A lone tyrosine stands out on this target's binding site: a broad aromatic ring on a strand where two small alanines sit close by. The target is D-3-phosphoglycerate dehydrogenase from Pseudomonadota, possibly one domain of it, and the enzyme catalyses the first step of serine biosynthesis from 3-phosphoglycerate. The binder is a small designed protein of 94 residues.

Target sequence: MNFPEVSLPLHGGRRLMHIHENRPGVLTALNQIFADQGVNIAAQYLQTSARMGYVVIDIEADSDVAEKALLAMKAIPGTIRARLLY
Starting binder sequence: SRRRITARFRGRRYTLEQLSRTRFRVYVDGRLRAYMELAEDDDGLLAILQRYSGAFADVLTFFDPVFDNMPSASSVDDFVRLIIERFRRLAARQ

The predicted pose of the binder on its target:
Amino acid sequence: MNFPEVSLPLHGGRRLMHIHENRPGVLTALNQIFADQGVNIAAQYLQTSARMGYVVIDIEADSDVAEKALLAMKAIPGTIRARLLY
Amino acid sequence: SRRRITARFRGRRYTLEQLSRTRFRVYVDGRLRAYMELAEDDDGLLAILQRYSGAFADVLTFFDPVFDNMPSASSVDDFVRLIIERFRRLAARQ
């Protein structure tokens, strides 16, 4: 499996993922999206290699808020892939 | 004995307390805010940050320079050493 297997306590939130080039500032831009929307982040999973980074983010938000965040995540320079997982 | 490192960032004091080889507590201004666990899976090295209380965005923003542009690490033990070293560099900027 190309994505890391992640085990988290279940709650009624949404899970997003972001794959990006391993470059400065990507994590800051990611985290700022949720801060700007006032969204509570419950957990973050970070996997990195020499070539790229992979982040899973659990948020306390409904689907409309999560979709808006997804669009903003896709706009970050260095983004390879972003998805709303549930 | 447990290892504790404290760094200042944007007017707040962040403390990383090592509970075990790969598990940590994160305090902000003396209050427990988050847990961190470092692991390895088939796809590489994994850092798990989980909110315990309060605003999580501040904790994540503080950890940005710790995890940003990570060099290759060959094992979870190397990953732990890198994270602690980067945290210490932030602490030394005081």

The tyrosine is Tyr45, on the target strand that runs past Ala42, Ala43 and Gln44 towards Thr48. Both the structures and the outcomes below are computer predictions, judged at the modelled interface; nothing is measured, and whether any design really binds is unknown. Each mutant is compared with the reference, the best design so far. The first reference is the starting design, whose placement on the target is not predicted with confidence.

Mutant 1: Gln50His and Asn69Ala

Q: Binder Gln50 lies on the fifth strand and Asn69 on the helix. Neither has a reliable contact in the reference. What do the replacements Gln50His and Asn69Ala do together?

A: The modelled interface deteriorates, and the reference stays. His50 and Ala69 have no trustworthy placement either, so the contacts cannot explain the result.

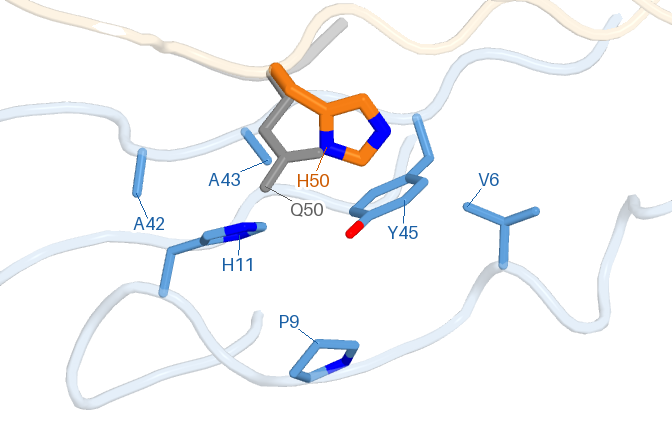
Close-up of Gln50His, old side chain gray and new one orange, with target residues including Ala42, Ala43 and Tyr45 in blue. The close-ups each come from a single predicted structure, whose polar contacts are dashed; the text goes by what most predictions agree on, which may be fewer bonds.

Mutant 2: Arg51Tyr

Q: Binder Arg51, also on the fifth strand, has no dependable contact in the reference. What follows from Arg51Tyr?

A: The modelled interface improves greatly, and this mutant becomes the reference. Tyr51 rests against target Ile41, Ala43 and Gln44, hydrogen-bonds to Gln44, and pairs backbone to backbone with Ala42. Tyrosine probably suits this mixed patch because it offers both an aromatic ring and a polar hydroxyl.

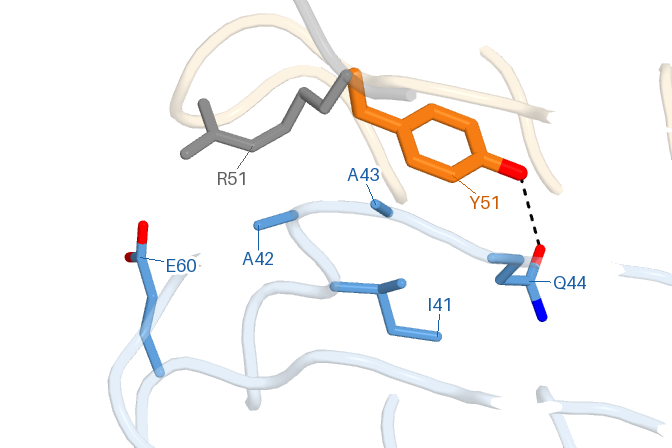
Close-up of Arg51Tyr with target residues Ile41, Ala42, Ala43, Gln44 and Glu60.

Mutant 3: Ser72Phe

Q: Binder Ser72, on the helix, makes only slight contact with target Ser49 and Ala50. Does Ser72Phe help?

A: No; the modelled interface deteriorates, and the reference is kept. Phe72 does lie against Ser49, but binder Leu46 loses its packing on target Gln47. A large nonpolar ring may gain little beside a small polar serine.

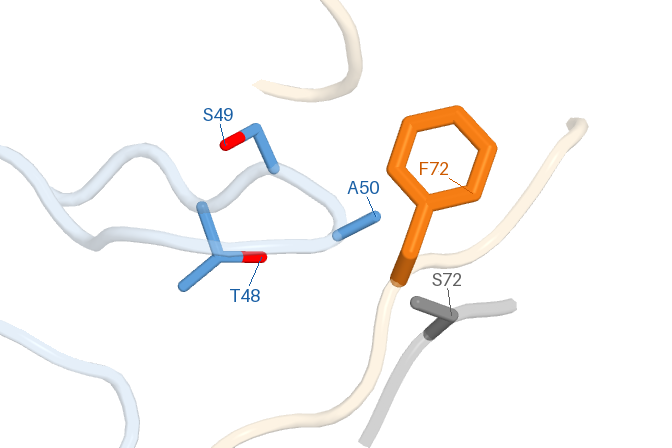
Close-up of Ser72Phe with target residues Thr48, Ser49 and Ala50.

Mutant 4: Ile48Phe, Gln50Asp and Asn69Phe

Q: In the reference, binder Ile48 packs on target Tyr45, Gln50 lightly meets Ala42 and Ala43, and Asn69 packs on Arg23 and Pro24. What happens when all three are replaced?

A: The modelled interface deteriorates badly, so the reference stands. None of the new residues has a confident placement. Asp50 would bring a charge near two nonpolar alanines, a possible contributor, but the three effects cannot be separated.

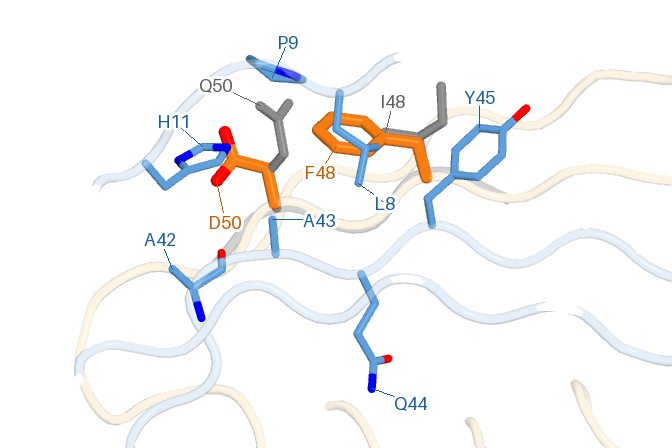
Close-up of Ile48Phe and Gln50Asp with target residues including Ala42, Ala43, Gln44 and Tyr45.

Mutant 5: Gln50Trp, Phe67Ile and Met70His

Q: Binder Gln50 grazes target Ala42 and Ala43, while on the helix Phe67 packs on Leu46 and Met70 lightly meets Thr48. How does this triple mutant fare?

A: It falls short: the modelled interface deteriorates, and the reference remains. Trp50 gains backbone pairing with target Gln44, and Ile67 reaches both Leu27 and Leu46, but His70 has no steady contact. Binder Leu49 also loses its packing on Gln44 and Leu46. The bulk of Trp50 may disturb its neighbour, though no single replacement can be blamed.

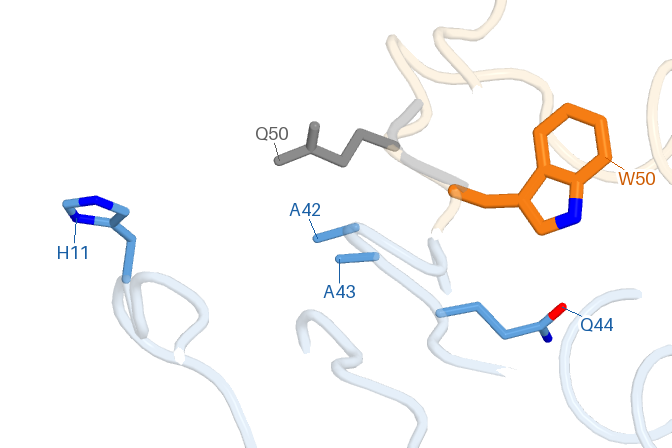
Close-up of Gln50Trp with target residues His11, Ala42, Ala43 and Gln44.

Mutant 6: Asp43Asn, Leu49Glu and Ser53Asp

Q: Binder Leu49 packs on target Gln44 and Leu46 and pairs with Gln44 through the backbone. The loop residues Asp43 and Ser53 make faint contacts, the first with Gln47, Thr48 and Ser49, the second with Asn40. What do the three replacements do?

A: The modelled interface deteriorates sharply, and the reference is unchanged. No confident contacts remain at these positions. A charged glutamate is plausibly a poor stand-in for leucine beside target Leu46, but the loop changes may matter too.

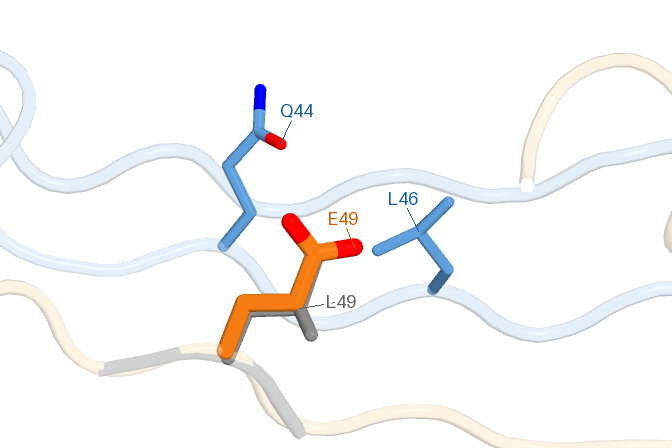
Close-up of Leu49Glu with target residues Gln44 and Leu46.

Mutant 7: Leu46Thr and Asp68Gln

Q: Binder Leu46 packs on target Gln47. On the helix, binder Asp68 packs on Pro24 and its side chain hydrogen-bonds to the backbone of Gly25. Is the pair Leu46Thr and Asp68Gln an advance?

A: Yes, the modelled interface improves, and the pair is carried forward. Thr46 only lightly meets target Leu46 and Gln47, whereas Gln68 keeps the Gly25 bond and adds one to Thr28. Elsewhere, binder Asp64 bonds to Thr28, Met70 packs on Leu46 and Pro71 on Asn22, while Asp41 loses its bond to Gln47 and Leu49 its packing on Gln44 and Leu46. The longer, uncharged Gln68 may suit this polar stretch, but the pair is untested apart.

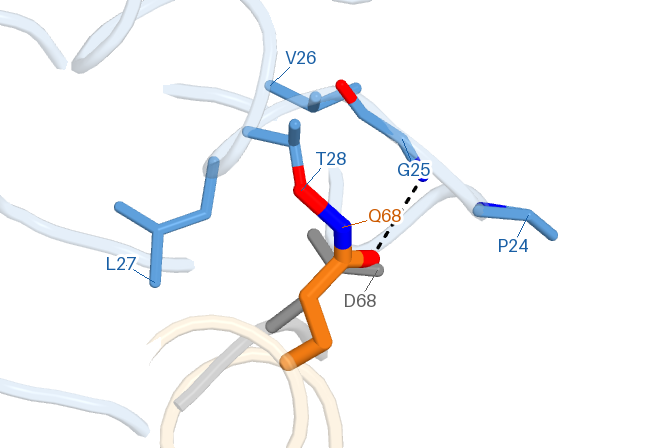
Close-up of Asp68Gln with target residues Pro24, Gly25, Val26, Leu27 and Thr28.

Mutant 8: Ile48Ala, Tyr51Arg and Ser72Phe

Q: Binder Ile48 packs on target Pro4 and Tyr45. Tyr51 packs on Ile41, hydrogen-bonds to Gln44 and pairs with Ala42 through the backbone; Ser72 has no steady contact. What does replacing all three do?

A: The modelled interface deteriorates strongly, and the reference holds. Ala48 keeps Tyr45 but loses Pro4. Arg51 keeps the backbone pairing, packs on Ala42 and forms a salt bridge with target Glu60; Phe72 finds nothing steady. Binder Gly54 loses its backbone bond to Asn40, and Phe56 its packing on Asn31. The smaller Ala48 may cost packing, but the contacts do not fully account for so large a drop.

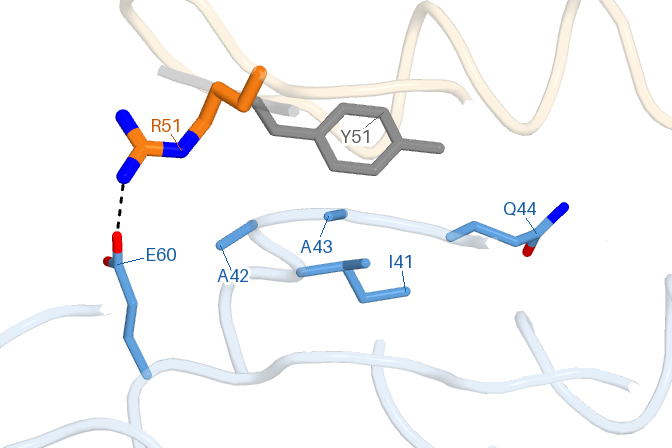
Close-up of Tyr51Arg with target residues Ile41, Ala42, Ala43, Gln44 and Glu60.

Mutant 9: Leu60Glu

Q: Binder Leu60, on the helix, packs on target Asn31. Can Glu60 take its place?

A: Not well: the modelled interface deteriorates markedly, and the reference stays. The new side chain still packs on Asn31, and binder Leu49 and Tyr51 even gain contacts, so the contacts don't explain the loss. A charge replacing a nonpolar side chain is a possible cause.

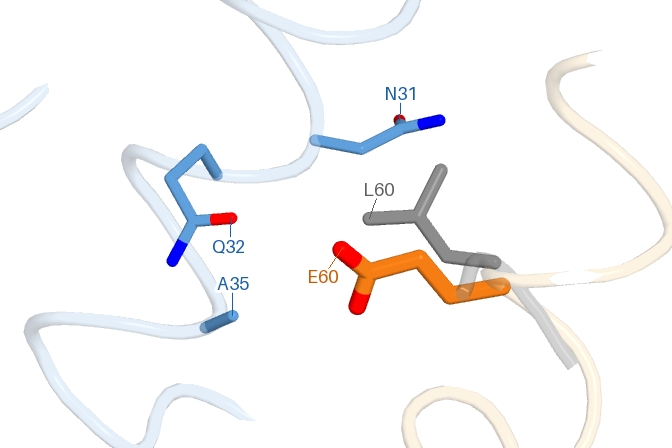
Close-up of binder Leu60Glu with target residues Asn31, Gln32 and Ala35.

Mutant 10: Ile48Ala, Gln50Met and Asp64Ser

Q: Binder Ile48 packs on target Pro4 and Tyr45, Gln50 brushes Leu8, Ala42 and Ala43, and Asp64 packs on and hydrogen-bonds to Thr28. What becomes of the interface with all three replaced?

A: It deteriorates greatly in the model, leaving the reference in place. The new residues have no confident placement. Shortening Ile48 removes nonpolar bulk near Tyr45, which may contribute, but the mutant does not isolate it.

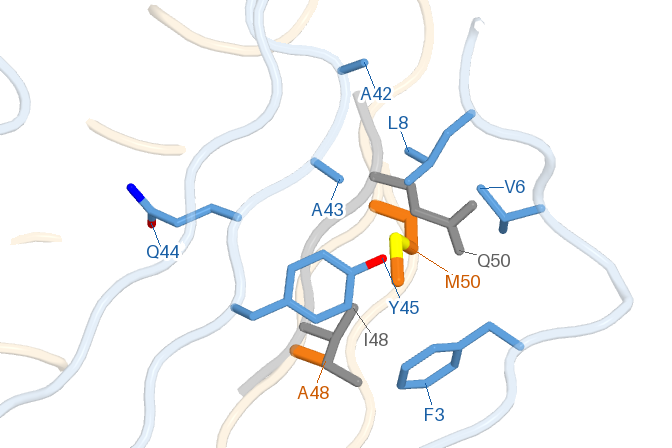
Close-up of Gln50Met and Ile48Ala with target residues including Leu8, Ala42, Ala43 and Tyr45.

Mutant 11: Tyr51Arg

Q: Binder Tyr51 packs on target Ile41, hydrogen-bonds to Gln44 and pairs with Ala42. What does Tyr51Arg do alone?

A: The modelled interface deteriorates severely, and Tyr51 stays in the reference. Arg51 has no confident contacts. In this background, losing the aromatic ring is probably costly.

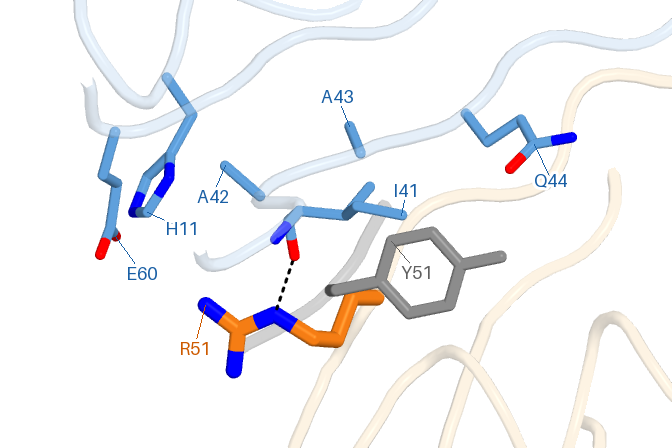
Close-up of Tyr51Arg, made alone, with target residues including Ile41, Ala42, Gln44 and Glu60.

Mutant 12: Tyr51Arg, Thr61Leu and Asp64Ser

Q: Tyr51 has the contacts just described. On the helix, binder Thr61 touches nothing steadily, and Asp64 packs on and hydrogen-bonds to target Thr28. What if all three change?

A: The modelled interface improves, and this mutant becomes the reference. Arg51 forms a salt bridge with Glu60, bonds to the backbone of Ile41, and both packs on and pairs with Ala42. Leu61 packs on Asn31 and Gln32; Ser64 packs on Leu27 and Thr28 and bonds to Asn31. Binder Phe56 trades Asn31 for Ala42 and Ala43. Arginine's charge complements Glu60, but its benefit seems to depend on the company it keeps.

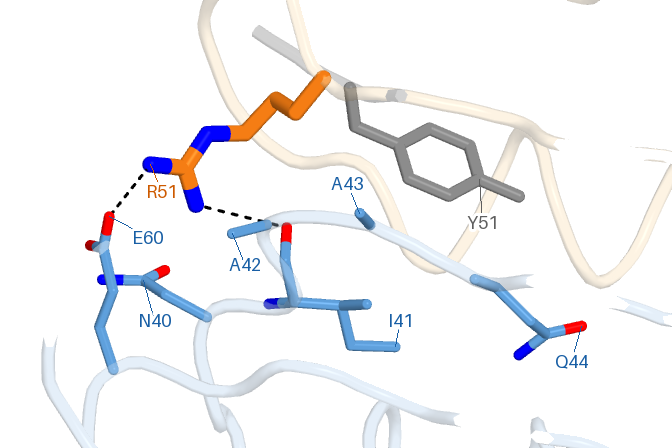
Close-up of Tyr51Arg in the triple mutant with target residues including Ile41, Ala42 and Glu60.

Mutant 13: Asp43Glu, Arg51Ala and Pro71Gln

Q: Binder Asp43 lightly meets target Pro4, Gln47, Thr48 and Ser49; Arg51 has its new contacts; Pro71 packs on Thr48 and Ser49. What do these replacements bring?

A: The modelled interface deteriorates, and the reference persists. Glu43 loses only Pro4. Ala51 keeps its pairing and packing with Ala42 but loses Ile41 and the salt bridge, while Gln71 shifts to Asn22. Alanine has no charge to offer Glu60, a likely but unisolated cost.

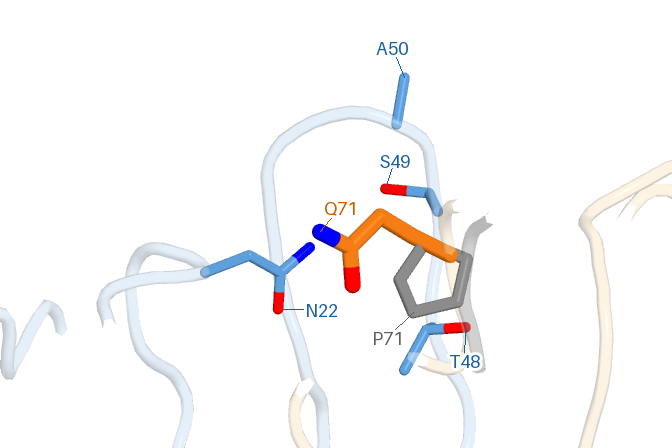
Close-up of Pro71Gln with target residues Asn22, Thr48, Ser49 and Ala50.

Mutant 14: Phe56Leu, Ser64Val and Met70Tyr

Q: Three helix residues change. Binder Phe56 packs on target Ile41, Ala42 and Ala43; Ser64 packs on Leu27 and Thr28 and bonds to Asn31; Met70 packs on Leu46 and Thr48. Is the result better?

A: Far from it: the modelled interface deteriorates heavily, and the reference is retained. Leu56 loses Ala42, Val64 loses the bond to Asn31, and Tyr70 loses Leu46. Binder Gln68 also drops its bond to the backbone of Arg23. Valine cannot replace serine's side-chain hydrogen bond, which may be part of the cost.

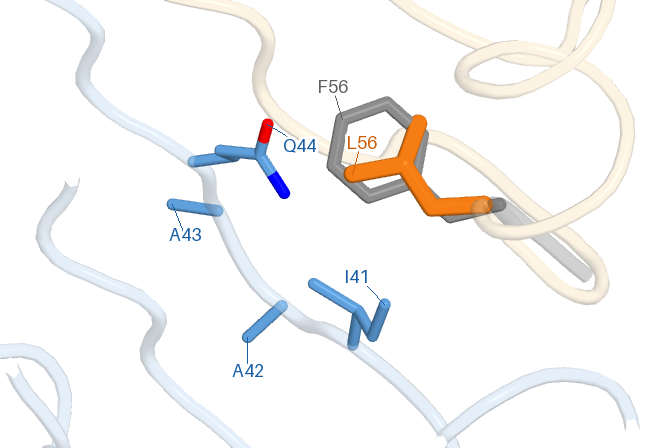
Close-up of Phe56Leu with target residues Ile41, Ala42, Ala43 and Gln44.

Mutant 15: Asp41Leu, Ala57Val and Pro71Gly

Q: Binder Asp41, on the fourth strand, hydrogen-bonds to target Gln47. On the helix, Ala57 packs on Ala35, and Pro71 on Thr48 and Ser49. How does this trio do?

A: The modelled interface improves, and the trio enters the reference. Leu41 packs on Gln47 instead of bonding to it, Val57 adds Ile41 to Ala35, and Gly71 makes a backbone hydrogen bond to Thr48. Binder Gln68 gains packing on Leu27, while Leu61 loses Gln32. Val57's extra nonpolar bulk plausibly helps, though the shares are unknown.

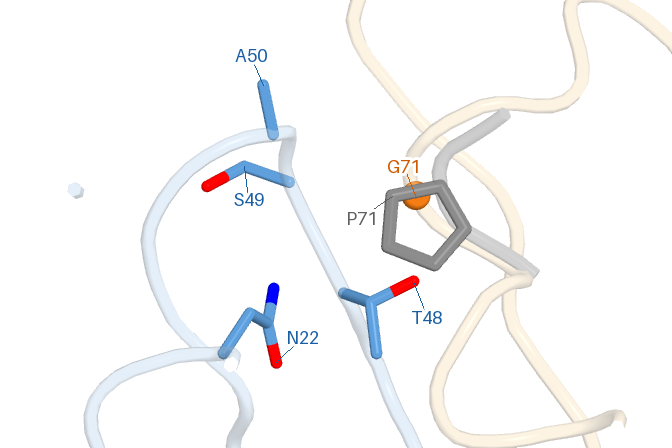
Close-up of Pro71Gly with target residues Asn22, Thr48, Ser49 and Ala50.

Mutant 16: Gln50Met

Q: Binder Gln50 lightly meets target Pro9, Ala42 and Ala43. What does Gln50Met do alone?

A: The modelled interface deteriorates greatly, and the reference is not replaced. Met50 pairs with Gln44 through the backbone, but binder Leu45 loses its pairing with Thr48, and Thr46 its packing on Tyr45 and Gln47. The altered strand contacts suggest a disturbed fit; why methionine causes this is unclear.

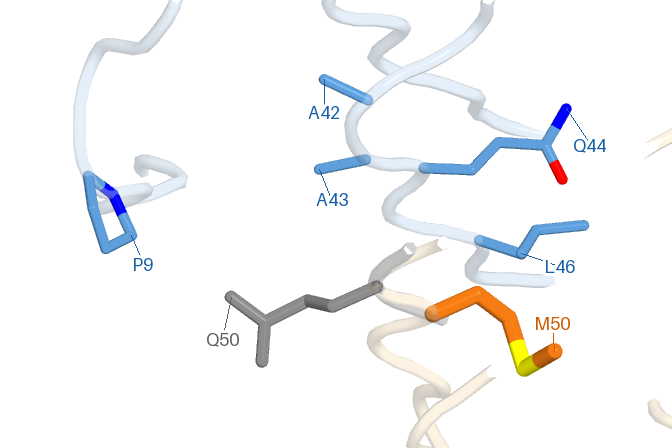
Close-up of Gln50Met with target residues including Pro9, Ala42, Ala43 and Gln44.

What this target wants from a binder

The overall best is the mutant with Leu41, Val57 and Gly71, and its modelled interface is far better than the start's.

Final binder sequence: SRRRITARFRGRRYTLEQLSRTRFRVYVDGRLRAYMELAELDDGLTAILQRYSGAFVDVLLFFSPVFQNMGSASSVDDFVRLIIERFRRLAARQ

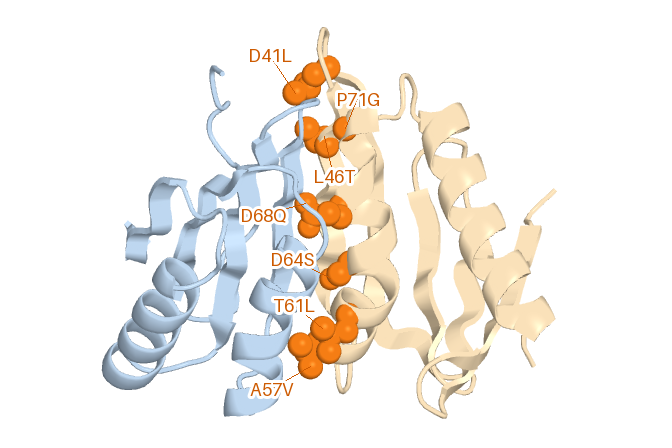
The whole final complex, target pale blue and binder pale orange, with side chains that differ from the start as orange spheres.

The predictions favor a binder strand paired with the target's Ala42 to Thr48 stretch, and a helix beside it. On the strand, Ile48 and Leu49 supply nonpolar packing; shrinking the first or charging the second appears only in losing combinations. Position 50 favors the original glutamine: methionine alone is much worse, and histidine, aspartate and tryptophan fail in company. Position 51 depends on context: tyrosine wins early, while arginine, facing Glu60, wins only alongside Leu61 and Ser64.

On the helix, Phe56, Val57, Leu60 and Phe67 offer nonpolar surface, while Ser64 and Gln68 answer the polar groups around Asn22 to Asn31. A glutamate at 60 and a phenylalanine at 72 are best avoided, since each does worse alone. Gly71 fits close to Thr48, but its share of the gain remains untested.